Designing a minibinder for a Sphingomonas OB-fold protein

A methionine sits on a strand at the heart of this site, with nonpolar neighbours around it and charged residues farther out. It belongs to the target, a Zn-ribbon domain-containing OB-fold protein from Sphingomonas daechungensis.

Target sequence: MGPEQQWREALGRGEFRLQRAIASGRVFFPPRVAEPGTGDRDWEWVSASGEGVVHSVTVVNPRPPEDAYAVVLVDLAEEVRVMSNVVGVAPNQIHIGMPVRATIRGRGTNAILLFEPA

Starting minibinder, 70 residues: SAERERLKKLLEEEAKETMKSYLRMFQGPDADYEVEAEVSDDFSVVFFIVRAGGKVMEMPMPGDFFFPPR

Here is the predicted structure of the unmutated complex.
């Protein structure tokens, strides 16, 4: 079972996890077999705090009739940047520097990692 | 230059793989995605086109997010 499947199964149990390379101590995401940049395959799962700050906001305008939505980059407290969405507010209320908290919508194979205003 | 174009192509392939990884996490491992990526001349933006099930999504994203760390 690879890291991506392991991550998805933990998310399905309501657990948001990140990988940390043992030698460097760097946290990385998305799930990979080896640390980016070094190729180091010696890493461990750690529990993510879920705390972060919006780094960037990209508004996506799909073809009608779908509504516009925001794709964000979030800087997590663990010093890793992830791509996700912020829910619970309109896209125009999302700004750089906004504090956010991870939330998991659903369980099992339908679980989705999202962020909400903290 | 030819060297710059080779670098852009390498970065486009890496960006595609990262985006596919995110799509598998959001939409499931079995979804069939077509991803195209174009890196801007100054490397600051990656323009994605993602096609799945007849839907098309166009997303400009910050380039440095998708490139491997130095």
């Amino acid at each position: 079972m690879g890291p991506e499947q392991q991550w998805r199964e933990a998310l399905g149990r309501g657990e948001f996890r990140l990988q940390r390379a043992i030698a460097s101590g760097r946290v990385f995401f998305p799930p990979r077999v080896a640390e980016p940049g070094t190729g180091d395959r010696d890493w461990e799962w750690v529990s993510a705090s879920g705390e972060g700050v919006v780094h960037s906001v990209t508004v996506v305008n799909p073809r009608p009739p779908e509504d516009a939505y925001a794709v964000v980059l979030v800087d997590l407290a663990e010093e890793v940047r992830v791509m996700s969405n912020v829910v619970g507010v309109a896209p125009n209320q999302i700004h750089i520097g906004m504090p956010v908290r991870a939330t998991i919508r659903g369980r099992g194979t339908n679980a989705i990692l999202l962020f909400e205003p903290a | 230059s030819a060297e710059r174009e080779r670098l852009k192509k390498l970065l486009e392939e890496e960006a595609k793989e990262t985006m596919k990884s995110y799509l598998r996490m959001f939409q499931g491992p079995d979804a069939d995605y077509e991803v195209e990526a174009e890196v801007s001349d100054d490397f600051s933006v990656v323009f994605f086109i993602v096609r799945a099930g007849g839907k098309v999504m166009e997303m400009p994203m910050p380039g440095d997010f998708f490139f491997p760390p130095r």

Every structure and outcome here reflects a model's prediction of the interface, not a laboratory measurement. Each mutant is made from, and compared with, the best design so far, called the template. Mutations are always in the binder.

Problem 1. Hypothetically, would T18E with M19F make binding worse or better?

Solution. Neither, by prediction, so the template stays. In the binder's helix, Glu18 reaches target Pro30 where threonine only grazed target Arg32, and Phe19 takes over methionine's contact with target Met83. The pose shifts and binder Tyr22 changes partners, so gains may offset losses.

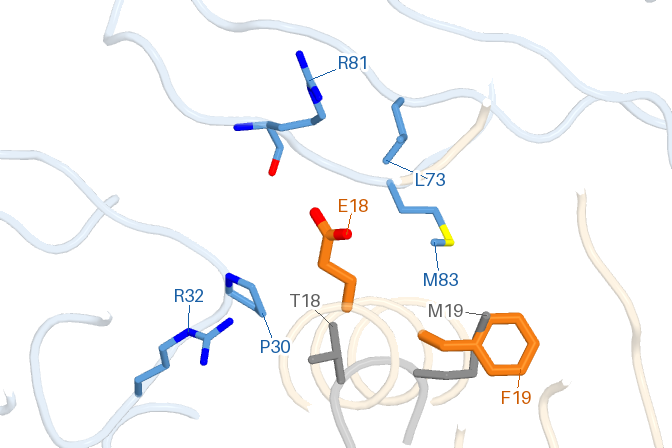
T18E and M19F near target Pro30, Arg32 and Met83, with old side chains gray, new ones orange and target residues blue. Here and below, any dashes link polar atoms that lie close in one sampled model; some don't hold up in repeat predictions, and the text doesn't count them.

Problem 2. Would dropping Y22M mean missing a better binder?

Solution. Yes, it is predicted to bind better, and it becomes the template. Helix residue Met22 keeps tyrosine's contacts with target Pro30 and Met83, giving up target Phe29 and a hydrogen bond to the Met83 backbone. Binder Ser21, Leu23 and Phe26 gain contacts, suggesting that in this pose a flexible side chain lets the helix settle.

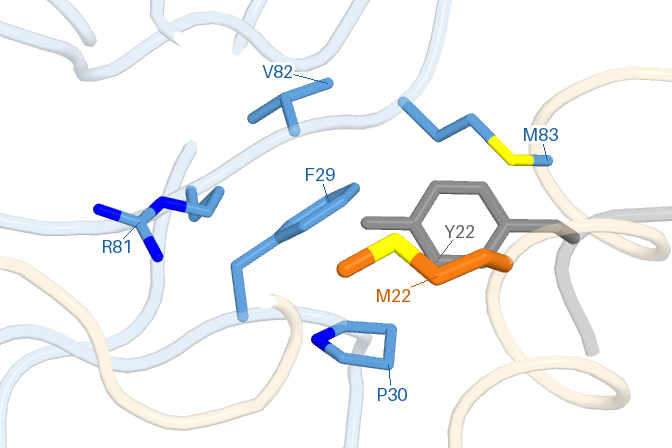
Y22M beside target Phe29, Pro30 and Met83.

Problem 3. Should we expect M22Y, M25E and Q27M to leave binding intact, or change it?

Solution. Expect a large change for the worse, with no reliable pose. Tyr22 merely restores the starting residue, and Gln27 had no steady partner. Met25 lay against target Glu4, Trp7, Phe29 and Pro31, a plausibly poor home for a negative charge, though M25E is not tested alone.

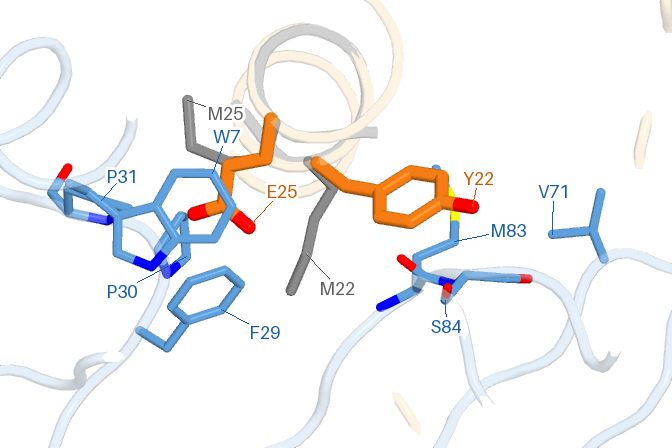
M25E and M22Y laid onto the template's pose, near target Trp7, Phe29, Pro30 and Met83.

Problem 4. How does M19W change affinity for the target?

Solution. It lowers predicted affinity. Met19 rested against target Met83, and with tryptophan the binder cannot be placed confidently. Phenylalanine was tolerated here alongside T18E, so the larger indole may exceed the available room.

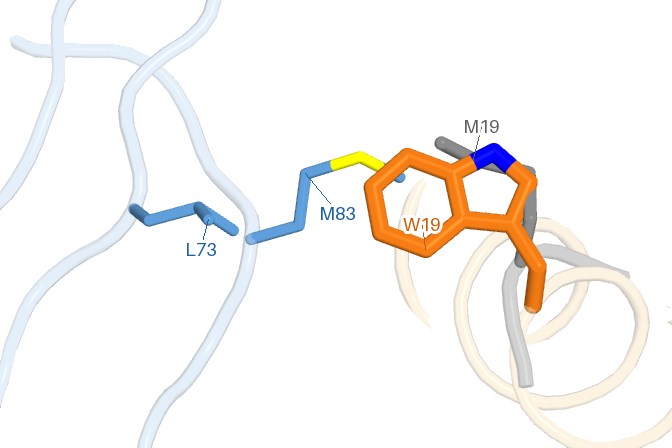
M19W beside target Leu73 and Met83.

Problem 5. Would R24Y with P62N make this a worse binder or a better one?

Solution. Far worse, in the prediction, and the pose becomes uncertain. Helix residue Arg24 formed a salt bridge with target Glu4, while Pro62, on the binder's third strand, met target Ser56 and Leu73. Losing either the charge pair or the rigid nonpolar ring could matter.

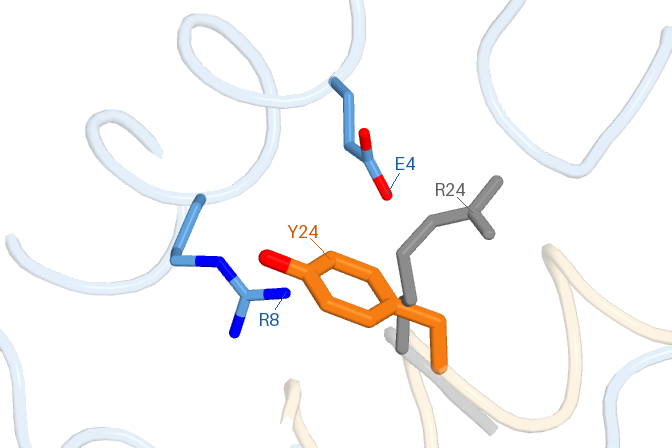
R24Y beside target Glu4 and Arg8.

Problem 6. Suppose we drop P69N from the panel. Do we miss a better binder?

Solution. No, predicted binding declines. Pro69, in the binder's tail, touched target Asp75, whereas asparagine finds no lasting partner. Among other shifts, the backbone hydrogen bond from binder Pro60 to target Thr58 disappears, so proline's stiffness may help organize this region.

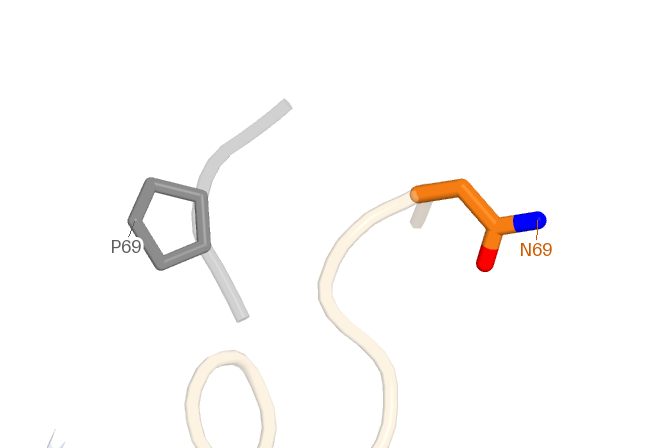
P69N with the old binder laid onto the new pose and no target residue close enough to draw.

Problem 7. Should P29I, K55R and P62H leave binding intact, or change it?

Solution. They change modelled binding for the worse, leaving no dependable pose. Binder loop residue Pro29 touched target Arg8, strand residue Lys55 paired with target Glu66, and Pro62 met target Ser56 and Leu73. Arginine preserves the charge, which makes the lost prolines likelier, though unproven, causes.

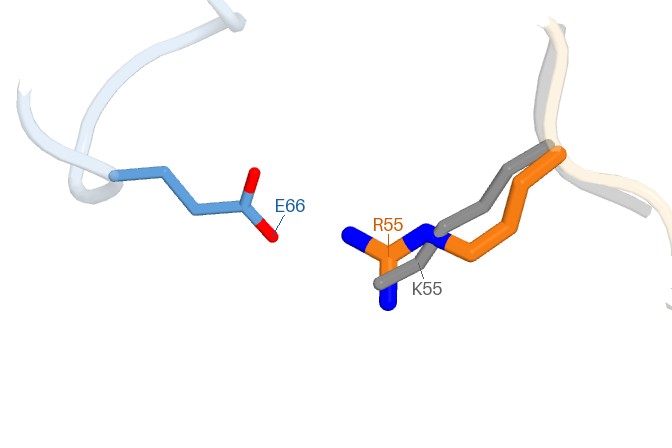
K55R laid onto the template's pose beside target Glu66.

Problem 8. What do M59N, P62G and F67T do to affinity?

Solution. They sharply lower predicted affinity, and no convincing pose emerges. Met59 only brushed target Val71 and Met83, Pro62 covered target Leu73, and Phe67 made a backbone hydrogen bond to target Arg81. Smaller or more polar replacements may loosen the strand and the loop after it.

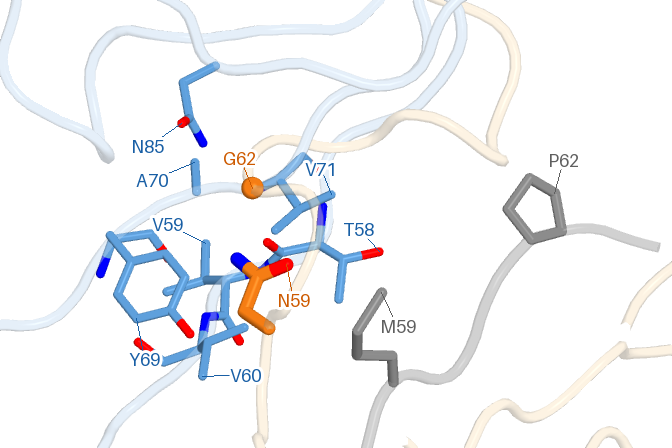
P62G and M59N laid onto the template's pose, near target Thr58, Val60 and Val71.

Problem 9. Hypothetically, would S21F, M25V and G28S make binding worse or better?

Solution. Far better, by prediction, and all three enter the template. Ser21 touched only target Pro30; in a shifted pose, Phe21 spreads across target Glu4, Trp7, Phe29, Pro30 and Pro31, largely the patch Met25 held. Val25 keeps target Trp7 and adds target Leu113, including a hydrogen bond between their backbones. Ser28 has no steady contact, where glycine skimmed target Arg8.

Binder Pro29 now meets target Asn110 and Ile112, while binder Arg24 loses its salt bridge. The large ring and compact valine may work as a pair, but neither can be credited alone.

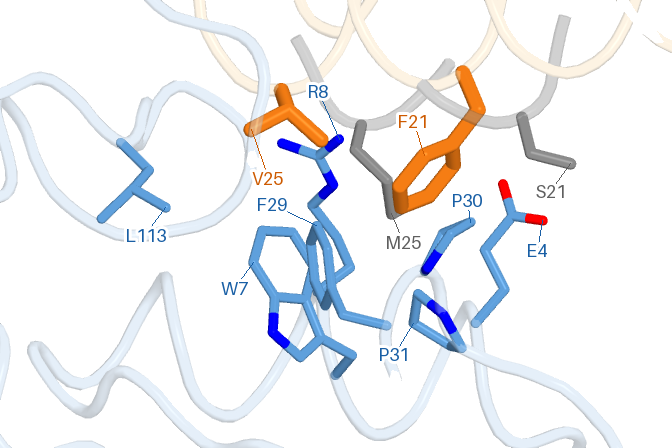
M25V and S21F among target Trp7, Phe29, Pro30, Pro31 and Leu113.

Problem 10. Would skipping the mutant with V25I, F26L and Q27G cost us a better binder?

Solution. No, computed binding falls steeply. Ile25 retains target Trp7 but loses Leu113 and its backbone hydrogen bond. Phe26 spanned target Val71, Met83, Ser84 and Asn85, whereas leucine reaches only Met83 and Ser84. Gly27 gives up glutamine's hydrogen bond to target Tyr69. This end of the helix seems to need shape as well as hydrophobicity.

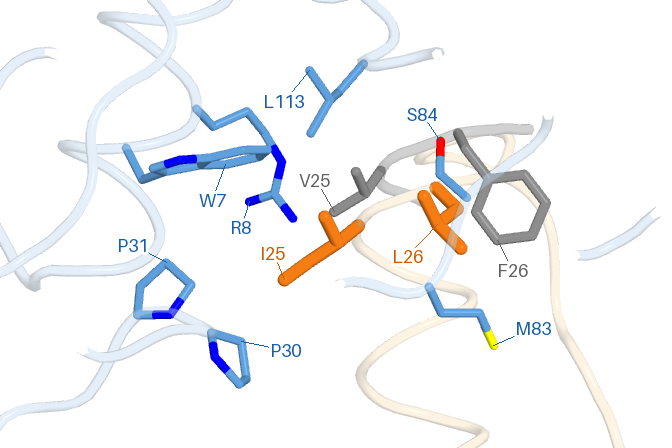
F26L and V25I near target Trp7, Met83, Ser84 and Leu113.

Problem 11. Should we expect binding to stay the same with M19Y, F26T and R70Q?

Solution. No, expect it to be far worse. Tyr19 still touches target Met83, and terminal residue 70 remains at the fringe of target Gly37. Thr26, however, keeps only target Ser84 from the broad patch that phenylalanine covered, making the missing ring the likeliest explanation.

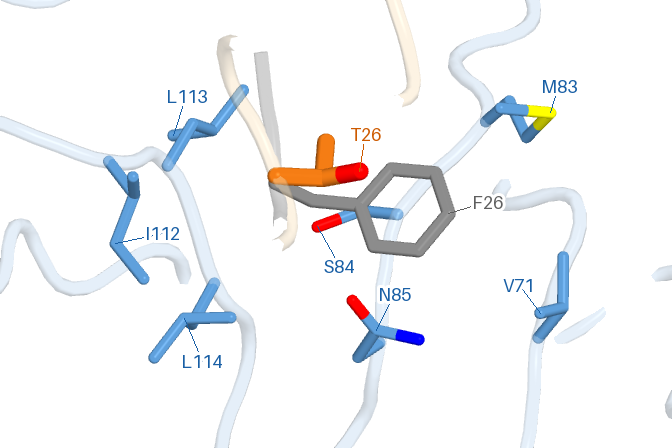
F26T beside target Val71, Met83, Ser84 and Asn85.

Problem 12. How do K55L and F65R change affinity?

Solution. They greatly lower predicted affinity, and the binder's placement becomes unreliable. Leucine cannot reproduce the salt bridge from Lys55 to target Glu66. Loop residue Phe65 nestled among target Leu73, Arg81, Val82 and Met83, where arginine would probably face both nonpolar surface and a like charge.

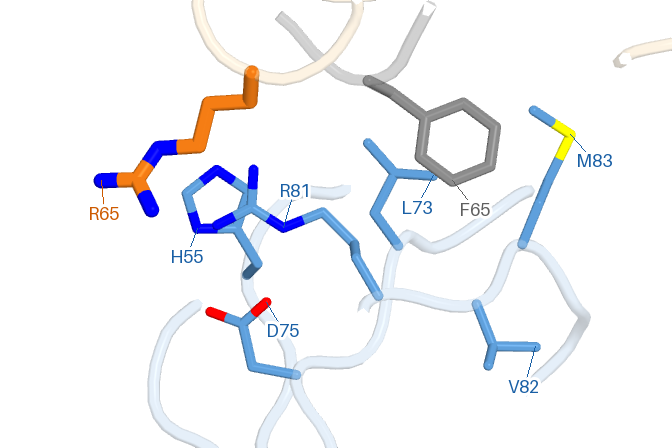
F65R laid onto the template's pose, near target Leu73, Arg81, Val82 and Met83.

Problem 13. Would K55R, M61S and F65Y make the binder worse or better?

Solution. Far worse, as modelled, with no trustworthy pose. Strand residue Met61 reached target Thr58, Val71, Leu73 and Met83, a space serine is probably too small and polar to fill. Tyr65 adds a hydroxyl to a ring that sat in mostly nonpolar surroundings, while Arg55 keeps its charge. Their effects cannot be separated.

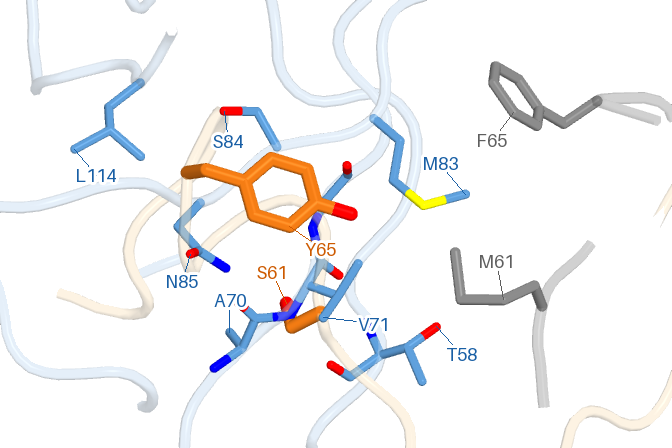
F65Y and M61S laid onto the template's pose, near target Thr58, Val71 and Met83.

Problem 14. If we drop the mutant with M22W and K55N, do we miss a better binder?

Solution. Yes, it is predicted to bind far better, and both mutations join the template. Trp22 keeps methionine's contacts with target Phe29, Val82 and Met83 and adds Pro30. Asn55 trades the salt bridge with target Glu66 for a hydrogen bond to the backbone of target Arg63. Binder Met57 and Met59 gain target Pro62 and Val71, respectively. The broader side chain, a better seated strand, or both could be responsible.

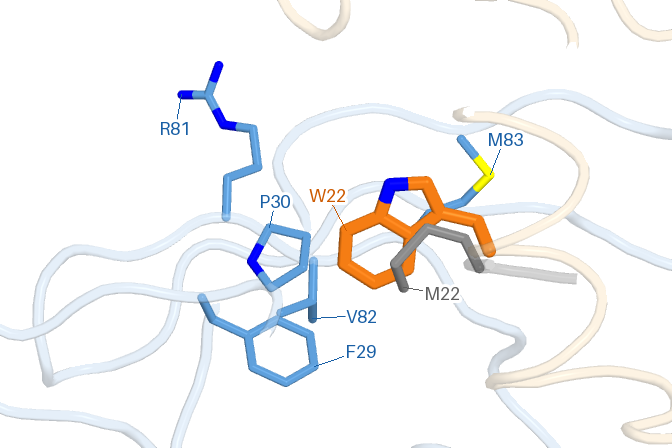
M22W beside target Phe29, Pro30, Val82 and Met83.

Problem 15. Should we expect F26W, Q27F and N55S to leave binding intact, or change it?

Solution. Expect it roughly intact, so the template stays. Trp26 adds target Tyr69 to phenylalanine's contacts, but Phe27 forfeits the hydrogen bond to that tyrosine. Ser55 bonds to target Glu66 instead of Arg63, and binder Met57 and Met59 lose their recent gains. These exchanges appear to cancel.

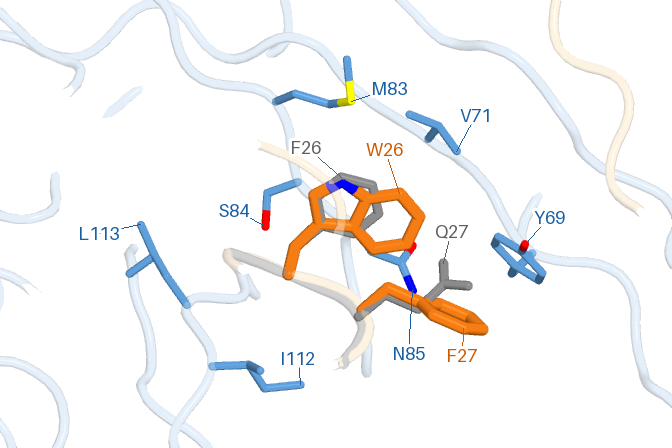
F26W and Q27F near target Tyr69, Val71, Met83 and Ile112.

Problem 16. How does affinity respond to F21L, V56G and F65Y?

Solution. Predicted affinity drops heavily, and the pose is unresolved. Leucine may cover less of target Phe29, Pro30 and Pro31 than Phe21 did. Val56 hardly met the target, but glycine could weaken its strand. F65Y again alters the ring facing target Leu73 and Met83, though it is never tested alone.

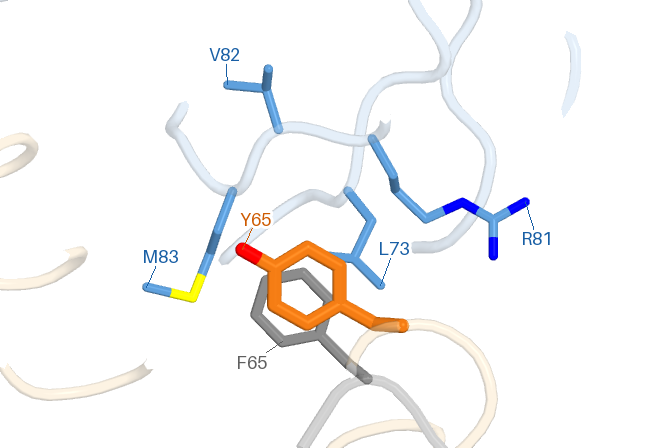
F65Y beside target Leu73, Arg81, Val82 and Met83.

Problem 17. Hypothetically, would W22Y make binding worse or better?

Solution. Neither, by prediction, so Trp22 stays. Tyrosine reaches the same target residues: Phe29, Pro30, Val82 and Met83. Methionine outdid tyrosine in the starting design, so the preference here apparently depends on the pose and neighbouring residues.

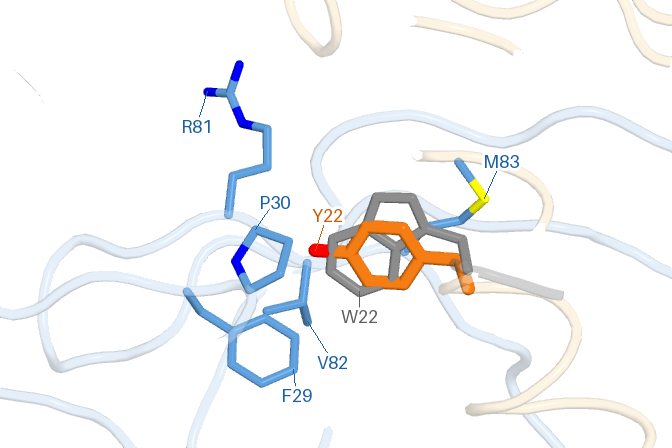
W22Y beside target Phe29, Pro30, Val82 and Met83.

The best design overall is the mutant from Problem 14. It differs from the start by S21F, Y22W, M25V, G28S and K55N, and is predicted to bind far better, with a confidently modelled interface.

Final sequence: SAERERLKKLLEEEAKETMKFWLRVFQSPDADYEVEAEVSDDFSVVFFIVRAGGNVMEMPMPGDFFFPPR

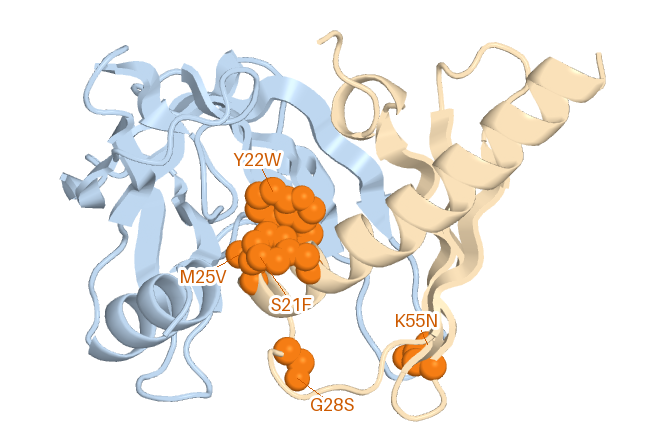
The final complex, with the target pale blue, the binder pale orange and side chains that differ from the start as orange spheres.

The predictions favor a binder that surrounds target Met83 with nonpolar side chains and covers the target's Phe29 to Pro31 loop. On the binder's helix, that means methionine at 19, phenylalanine at 21, tryptophan or tyrosine at 22, compact valine at 25 against target Trp7 and Leu113, and a large aromatic at 26. On its strand and following loop, they favor Met61, Pro62 and Phe65 around target Leu73, with a small hydrogen bonding residue at 55. Neither starting salt bridge appears essential.

The predictions disfavor tryptophan at binder position 19 and asparagine in place of Pro69. Less certainly, because these mutations come in groups, they argue against charge at 25 or 65, a hydroxyl on Phe65, smaller side chains at 21, 26 or 61, and replacing the binder's Pro62.